Mutating an antibody Fv against an IPExxxVDY family protein

Target, an IPExxxVDY family protein from Flavobacteriaceae, possibly a single domain: MCNLKILNRTSNGILLHCQHRDMYQLLFNNLTFDLSSVEMTSFANYLDQIDIDYWETEYKHSIYEKKIPIPTLQTNFIILLNRKELEELRFLVDGVSEYKILKPFEINYMMVSN

Starting binder: VH: EVQLVQSGPELKKPGASVKVSCKASGYTFTSKLLNWVRQAPGQGLEWMGWILLSSGYTTYADDFKGRFVFSLDTSVSTAYLQISSLKAEDTAVYYCERGRNSDNWGQGTLVTVSS VL: DIQVTQSPSSLSASVGDRVTITCITSTDIYELLNWYQQKPGKVPKLLISGADDLEPGVPSRFSGSGSGTDFTLTISSLQPEDVATYYCLQLWGMLRTFGQGTKVEIK

This is the structural model for those sequences.
Amino acid sequence: MCNLKILNRTSNGILLHCQHRDMYQLLFNNLTFDLSSVEMTSFANYLDQIDIDYWETEYKHSIYEKKIPIPTLQTNFIILLNRKELEELRFLVDGVSEYKILKPFEINYMMVSN
Amino acid sequence: EVQLVQSGPELKKPGASVKVSCKASGYTFTSKLLNWVRQAPGQGLEWMGWILLSSGYTTYADDFKGRFVFSLDTSVSTAYLQISSLKAEDTAVYYCERGRNSDNWGQGTLVTVSS
Amino acid sequence: DIQVTQSPSSLSASVGDRVTITCITSTDIYELLNWYQQKPGKVPKLLISGADDLEPGVPSRFSGSGSGTDFTLTISSLQPEDVATYYCLQLWGMLRTFGQGTKVEIK
């Protein structure tokens, strides 16, 4: 089991990091994301590129309060956010590459008994 | 190497406006969170708020809602703090700083408000 | 808003003394608290992140402890170059709050 360190906390989310593995855990509302460093960076970049004004305009007349779609690998499952939630999520994951992550060459390797 | 370079000192009269700039030089990290911090002469640090440089989304501390406006110009990688209707008590050094841990600070901009 | 109460507001100690500065928050902020040193005429410098993580290049006489609401910065053996004002910063949520600061002087 990985020793998780809290990197960021908001009212609706927590960003955690495993100090010994390349793993982030992002909790946001009722969602949990388990992401590697590369996946986390890609996710942060994806969030930054979302055109909120486009989506809010596109769904201006819909009955859905949350207008910003986040696609998943499931074709029949899309996460919906409002602007405030998206900006909170952007804040939660901002600057992930600036957090201290133990790299393989910085870890003292030891023989592990099964 | 990352540097935040701020505009030079300003001397203003009460009722005027001022716009302080903060520009990243040699900036290569992914963080988009930029904070503004005030320090009046002989006083402590006051967090004013932040702006996300990716979207322009802002958050202000309660004492800084109103006359204090953060903005950005992505075409020149520059963030701005604008203070309107200047008062004598706005005399302070204004810092920009970056990062979730507030670990990179601009050199500060002295704004002096005097009649 | 999370309130941060830092104490003492100032202190004077001799070289070699153990110095303790505290910050108390109005709510549980886990370990999301930083400590800064600001020497006269200089910009603040990060000493400790995450309550107890000493930043690279910071002398080992500096240490941080605490979690939840009670946090402590300790200088195990005060040196002349440690004359400065020290601040804590809470980082829970989307707001930030500095403590009022502690001015440390040498007797």

The target site combines a strand (Lys5 to Thr10), helical residues including Asp48, Glu87, Phe91 and Glu98, and loop residues including Asp94 and Tyr99. Binder residues are marked HC (heavy chain) or LC (light chain) and numbered sequentially along each chain; unmarked residues are the target's. All structures and binding effects here are computed, not measured. Each mutant is built on and compared with the incumbent, the best design so far.

1. HC Thr30 hydrogen-bonds to Ser97, HC Ser54 bonds to and packs against Asp48, and LC Leu91 grazes Asn8. Say we engineer in HC T30Y, HC S54F and LC L91F. Gain, loss, or no real change in binding? Prediction: a large loss. The complex cannot be modelled reliably. Aromatic rings may crowd these positions, but no single mutation can be blamed.

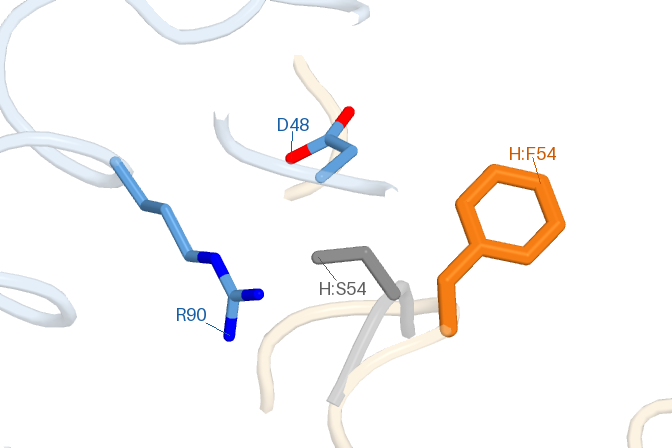
HC S54F near Asp48 and Arg90, laid onto the incumbent's pose, with the old side chain gray, the new one orange and target residues blue. Dashes in these pictures mark polar contacts in a single prediction; the text counts only contacts that most of the models share.

2. HC Tyr57, in CDR-H2, rests against Glu87. How does HC Y57H change affinity? Prediction: it probably lowers it sharply. No dependable binding arrangement emerges. The smaller, more polar imidazole may offer too little surface to this helix.

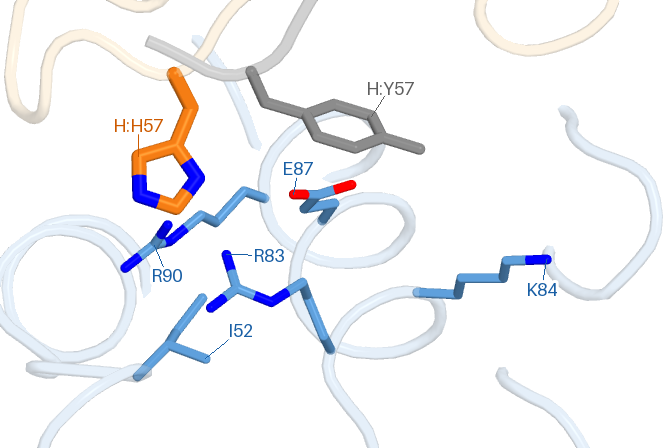
HC Y57H with Arg83, Lys84 and Glu87.

3. HC Lys32 makes a backbone hydrogen bond with Asp94, and LC Leu32 lies against Ile6 and Arg9. HC Arg100, in CDR-H3, packs against Asn8 and Tyr99 and hydrogen-bonds to Tyr99 and the backbone of Leu92 and Asp94. Explain what HC K32R, HC R100Y and LC L32W do to binding. Prediction: they severely impair it. The binder's placement becomes uncertain. Tyrosine probably cannot reproduce arginine's bonding, though the other mutations may contribute.

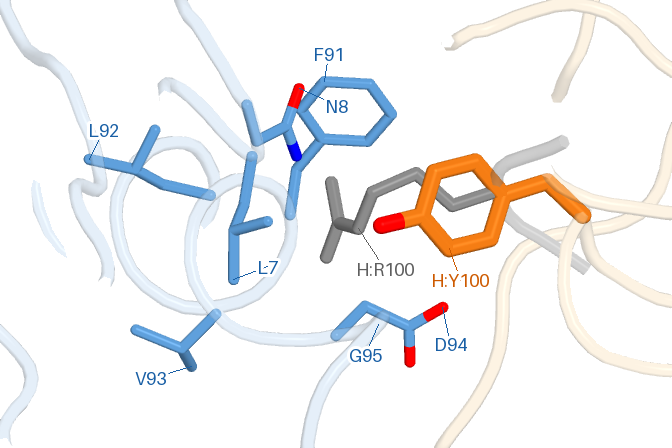
HC R100Y with Asn8, Leu92 and Asp94.

4. HC Arg100 makes those same contacts with Asn8, Leu92, Asp94 and Tyr99. Estimate whether HC R100M alone improves, impairs, or maintains binding. Prediction: it likely impairs it greatly. Again there is no trustworthy complex. Methionine is long and flexible but lacks charge and side-chain hydrogen-bond donors, suggesting that the guanidinium group is what matters.

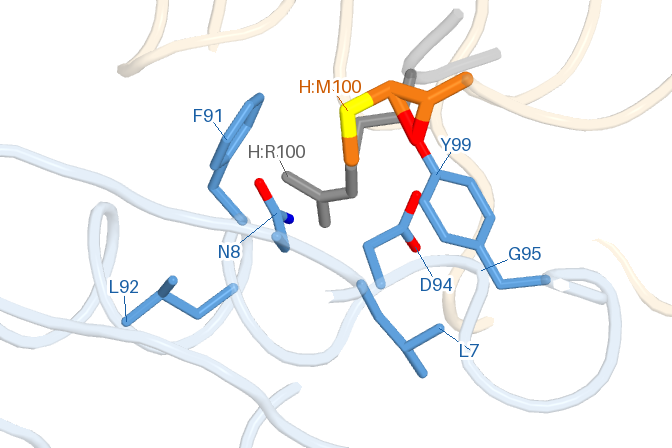
HC R100M with Asn8, Leu92, Asp94 and Tyr99.

5. HC Phe29, in CDR-H1, only brushes Glu98. Say we introduce HC F29S. Gain, loss, or no real change? Prediction: a gain, making this the incumbent. The serine hydrogen-bonds to Glu98, and a hydroxyl plausibly suits a carboxylate better than a phenyl ring does. Elsewhere, LC Gly50 gains a backbone bond with Lys5, while LC Tyr30 leaves Arg9.

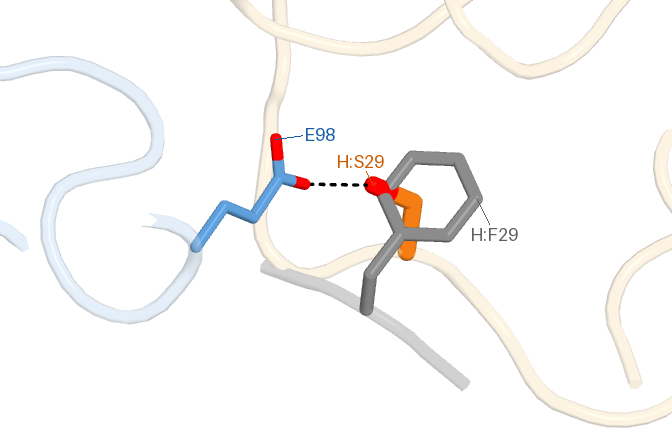
HC F29S with Glu98.

6. HC Ser54 lies against Asp48, HC Arg100 contacts Asn8 and Tyr99, and LC Leu32 covers Ile6, Leu7 and Asn8. How do HC S54F, HC R100D and LC L32N change affinity? Prediction: they probably lower it greatly. No credible pose is found. Aspartate would put negative charge near Asp94 and Glu98, but the three effects cannot be separated.

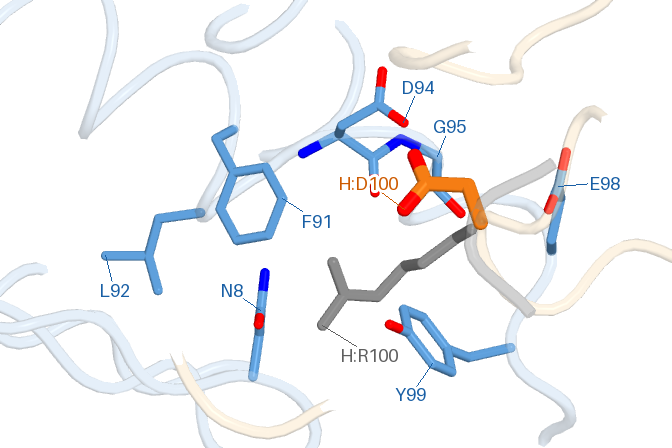
HC R100D near Asp94, Glu98 and Tyr99, laid onto the incumbent's pose.

7. HC Asp103, in CDR-H3, has no lasting contact with the target. Explain what HC D103N does to binding. Prediction: it leaves binding essentially unchanged, and the incumbent stays. Asparagine makes no stable contact either, so this charge seems unimportant. LC Tyr30 returns to Arg9 without evident benefit.

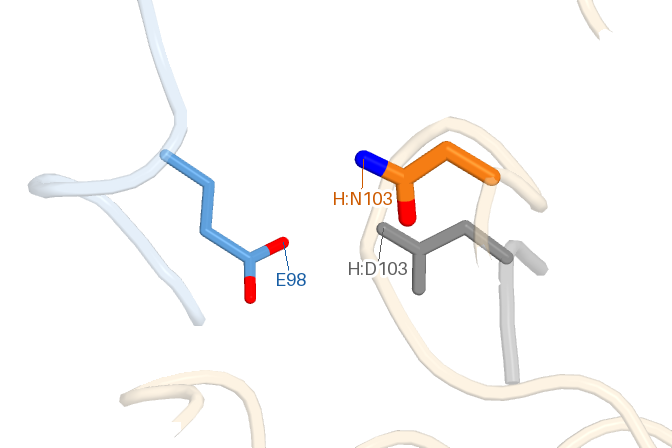
HC D103N with Glu98.

8. HC Ser55, in CDR-H2, hydrogen-bonds to Glu87. Estimate whether HC S55D improves, impairs, or maintains binding. Prediction: it likely maintains it, and is not kept. The aspartate forms a salt bridge with Arg90 but sits close to Glu87, so attraction and repulsion may cancel.

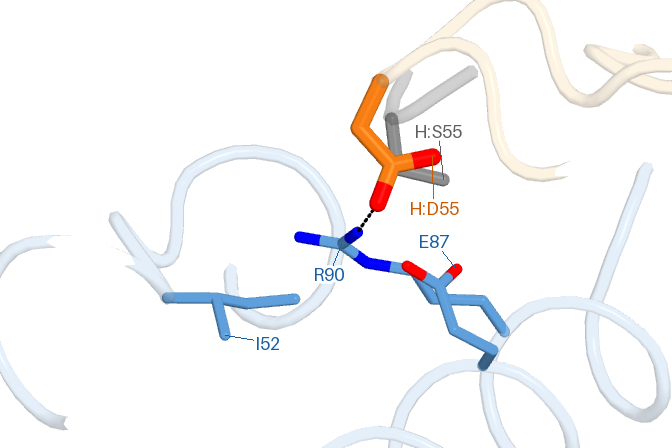
HC S55D with Glu87 and Arg90.

9. LC Ser49, a framework residue, just reaches Lys5. Say we make LC S49D. Gain, loss, or no real change? Prediction: no real change, so the incumbent stands. The aspartate finds no consistent partner, perhaps because LC Asp53 already pairs with Lys5. A salt bridge appears between HC Lys32 and Asp48.

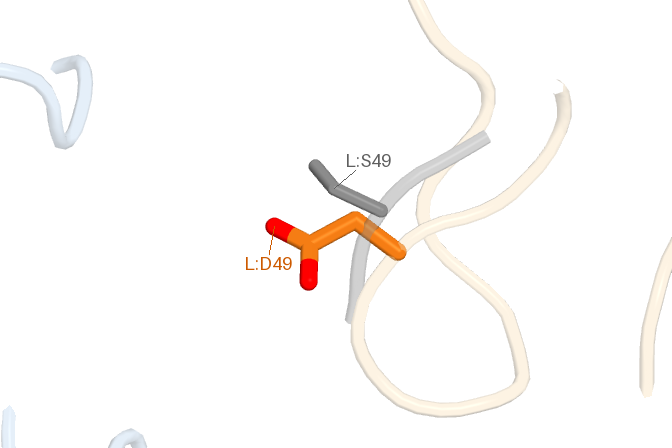
LC S49D, with no target residue close enough to draw.

10. HC Trp50, in CDR-H2, packs against Phe91. How does HC W50S change affinity? Prediction: it probably leaves it about the same, and is not adopted. Serine loses the Phe91 contact, and LC Gly50 loses its bond with Lys5. New contacts may compensate: HC Lys32 with Asp48, LC Tyr30 with Arg9, and LC Trp92 with Thr10.

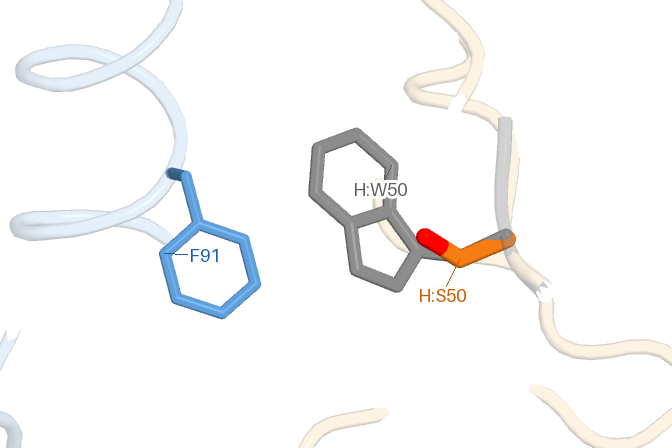
HC W50S with Phe91.

11. LC Met94, in CDR-L3, lies against Thr10, Glu88 and Phe91. Explain what LC M94E does to binding. Prediction: it enhances binding and becomes the incumbent. Glutamate still packs against Phe91 but brings a like charge near Glu88. The HC Lys32 bridge to Asp48 appears, yet it also forms in mutants 9 and 10 without a gain, so the contacts do not explain this result.

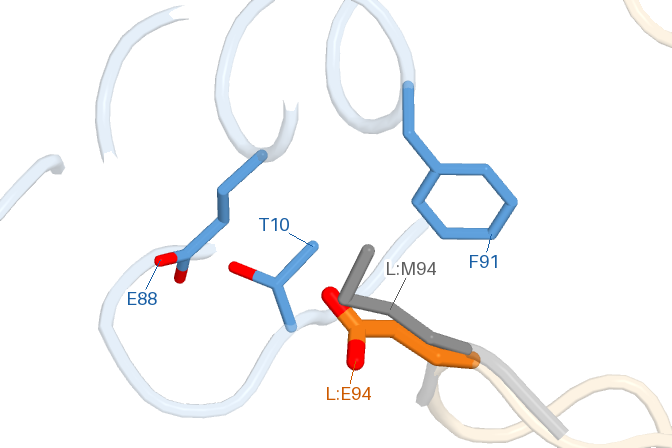
LC M94E with Thr10, Glu88 and Phe91.

12. HC Thr30 hydrogen-bonds to Ser97, HC Leu52 packs against Phe91, and LC Gly93 pairs backbone to backbone with Arg9. Estimate whether HC T30N, HC L52N and LC G93V improve, impair, or maintain binding. Prediction: they likely impair it greatly. The binder shifts. HC Asn30 bonds to the backbone of Gly95 and Ser97, but HC Asn52 leaves Phe91 and LC Val93 only skims Arg9. HC Arg100 loses contacts with Glu98 and Tyr99, and LC Asp52 its bridge to Lys5. These losses may outweigh the new bonds, though no mutation is isolated.

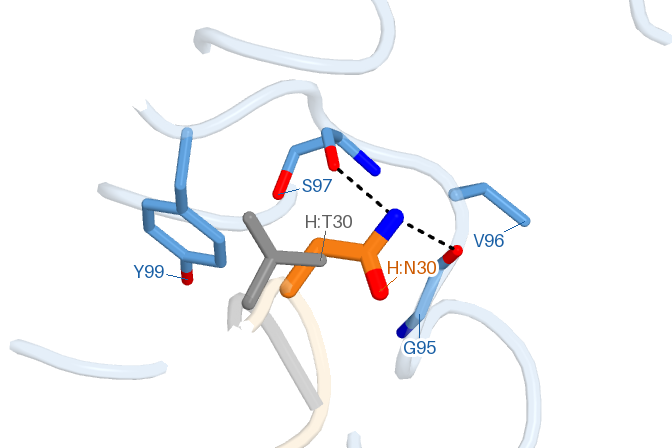
HC T30N with Gly95 and Ser97, the incumbent laid onto the mutant's pose.

13. HC Tyr57 rests against Glu87, HC Asp103 has no stable target contact, and LC Arg96 packs against Phe91. Say we combine HC Y57W, HC D103N and LC R96Y. Gain, loss, or no real change? Prediction: a gain, and all three carry forward. HC Trp57 spreads across Arg83, Lys84 and Glu87, LC Tyr96 packs against Phe91, and HC Asn103 stays uninvolved. HC Arg100 loses a bond with Glu98 and its packing against Tyr99. Since HC D103N alone is neutral, the aromatics are the likelier contributors, in unknown proportion. A broader ring helping at HC position 57 would fit the loss predicted for histidine.

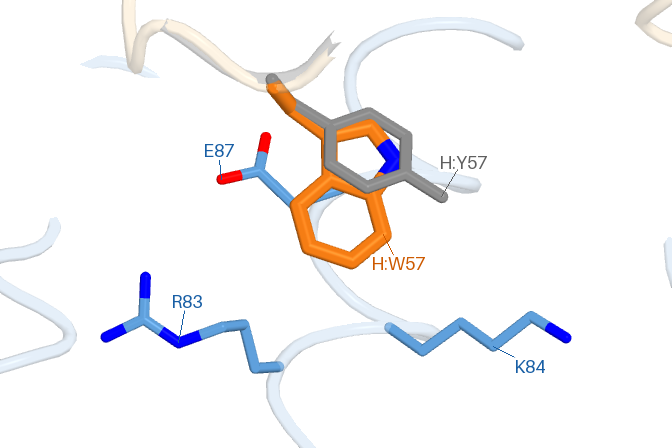
HC Y57W with Arg83, Lys84 and Glu87.

14. HC Ser31, in CDR-H1, hydrogen-bonds to Asp94. How does HC S31G change affinity? Prediction: it probably leaves it unchanged, and the incumbent remains. Glycine makes a backbone bond with Glu98 and HC Leu33 makes one with Asp94, possibly making up for the missing hydroxyl. LC Glu31 loses contact with Lys5 and Ile6.

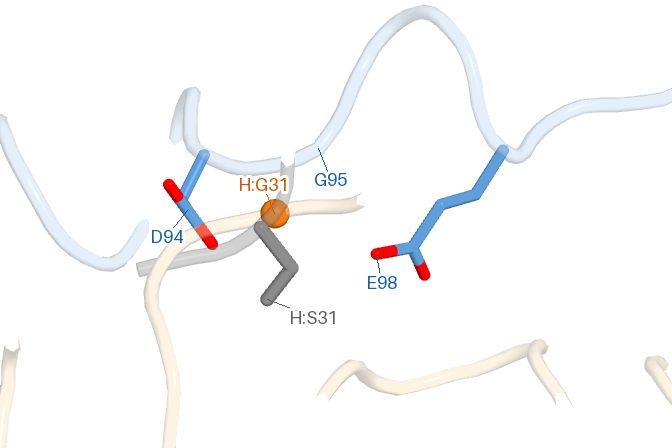
HC S31G with Asp94 and Glu98.

15. HC Ser31 hydrogen-bonds to Asp94, HC Ser55 to Glu87, and the LC Gly50 backbone to Lys5. Explain what HC S31N, HC S55M and LC G50W do to binding. Prediction: they severely impair it. The model settles on no reliable complex. All three side chains grow, so crowding is plausible, but its source is unresolved.

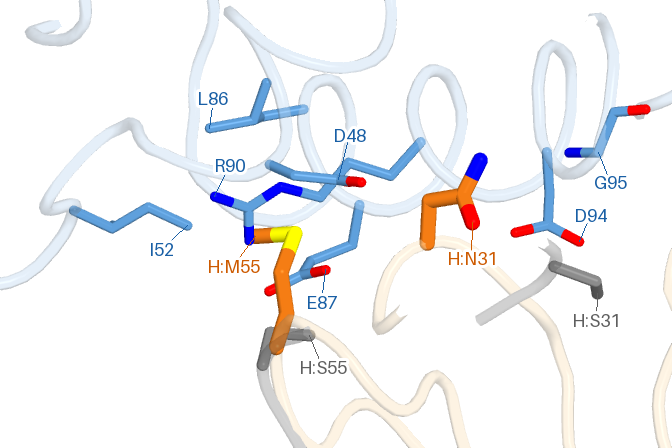
HC S31N and HC S55M near Asp94, Glu87 and Arg90, laid onto the incumbent's pose.

The best design is mutant 13, carrying HC F29S, Y57W and D103N with LC M94E and R96Y. Its interface is modelled with confidence, and it is predicted to bind far better than the starting binder.

Final binder: VH: EVQLVQSGPELKKPGASVKVSCKASGYTSTSKLLNWVRQAPGQGLEWMGWILLSSGWTTYADDFKGRFVFSLDTSVSTAYLQISSLKAEDTAVYYCERGRNSNNWGQGTLVTVSS VL: DIQVTQSPSSLSASVGDRVTITCITSTDIYELLNWYQQKPGKVPKLLISGADDLEPGVPSRFSGSGSGTDFTLTISSLQPEDVATYYCLQLWGELYTFGQGTKVEIK

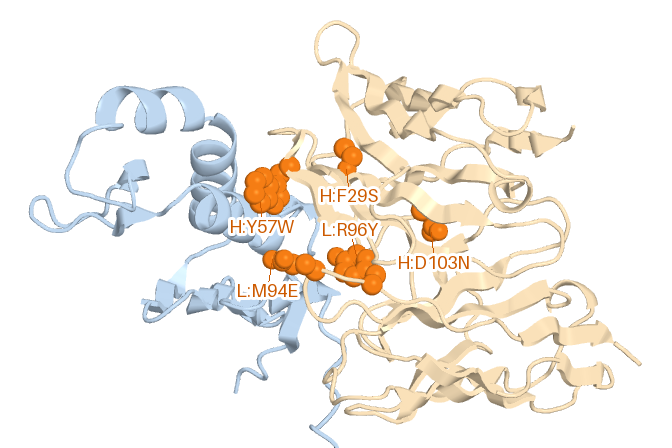
The final complex, with the target pale blue, the binder pale orange and side chains that differ from the start as orange spheres.

For this target, the predictions favor arginine at HC 100, bonding to Tyr99 and the Asp94 backbone, and a broad aromatic at HC 57 across Arg83, Lys84 and Glu87. They favor small polar residues at HC 29 and 30, near Ser97 and Glu98. Phe91 is covered by HC Leu33, HC Leu52 and LC Tyr96, while HC Trp50 appears dispensable. LC 94 does better with glutamate than methionine, for unclear reasons. Along the strand, the best design keeps LC Asp52 and Asp53 at Lys5, LC Leu32 over Ile6 to Asn8, and LC Gly93 against the Arg9 backbone.

The predictions argue against replacing HC Arg100 or putting histidine at HC 57. Bulkier residues at HC 30 and 54 or LC 32, 50 and 93 also warrant caution, although those appear only in combined mutants.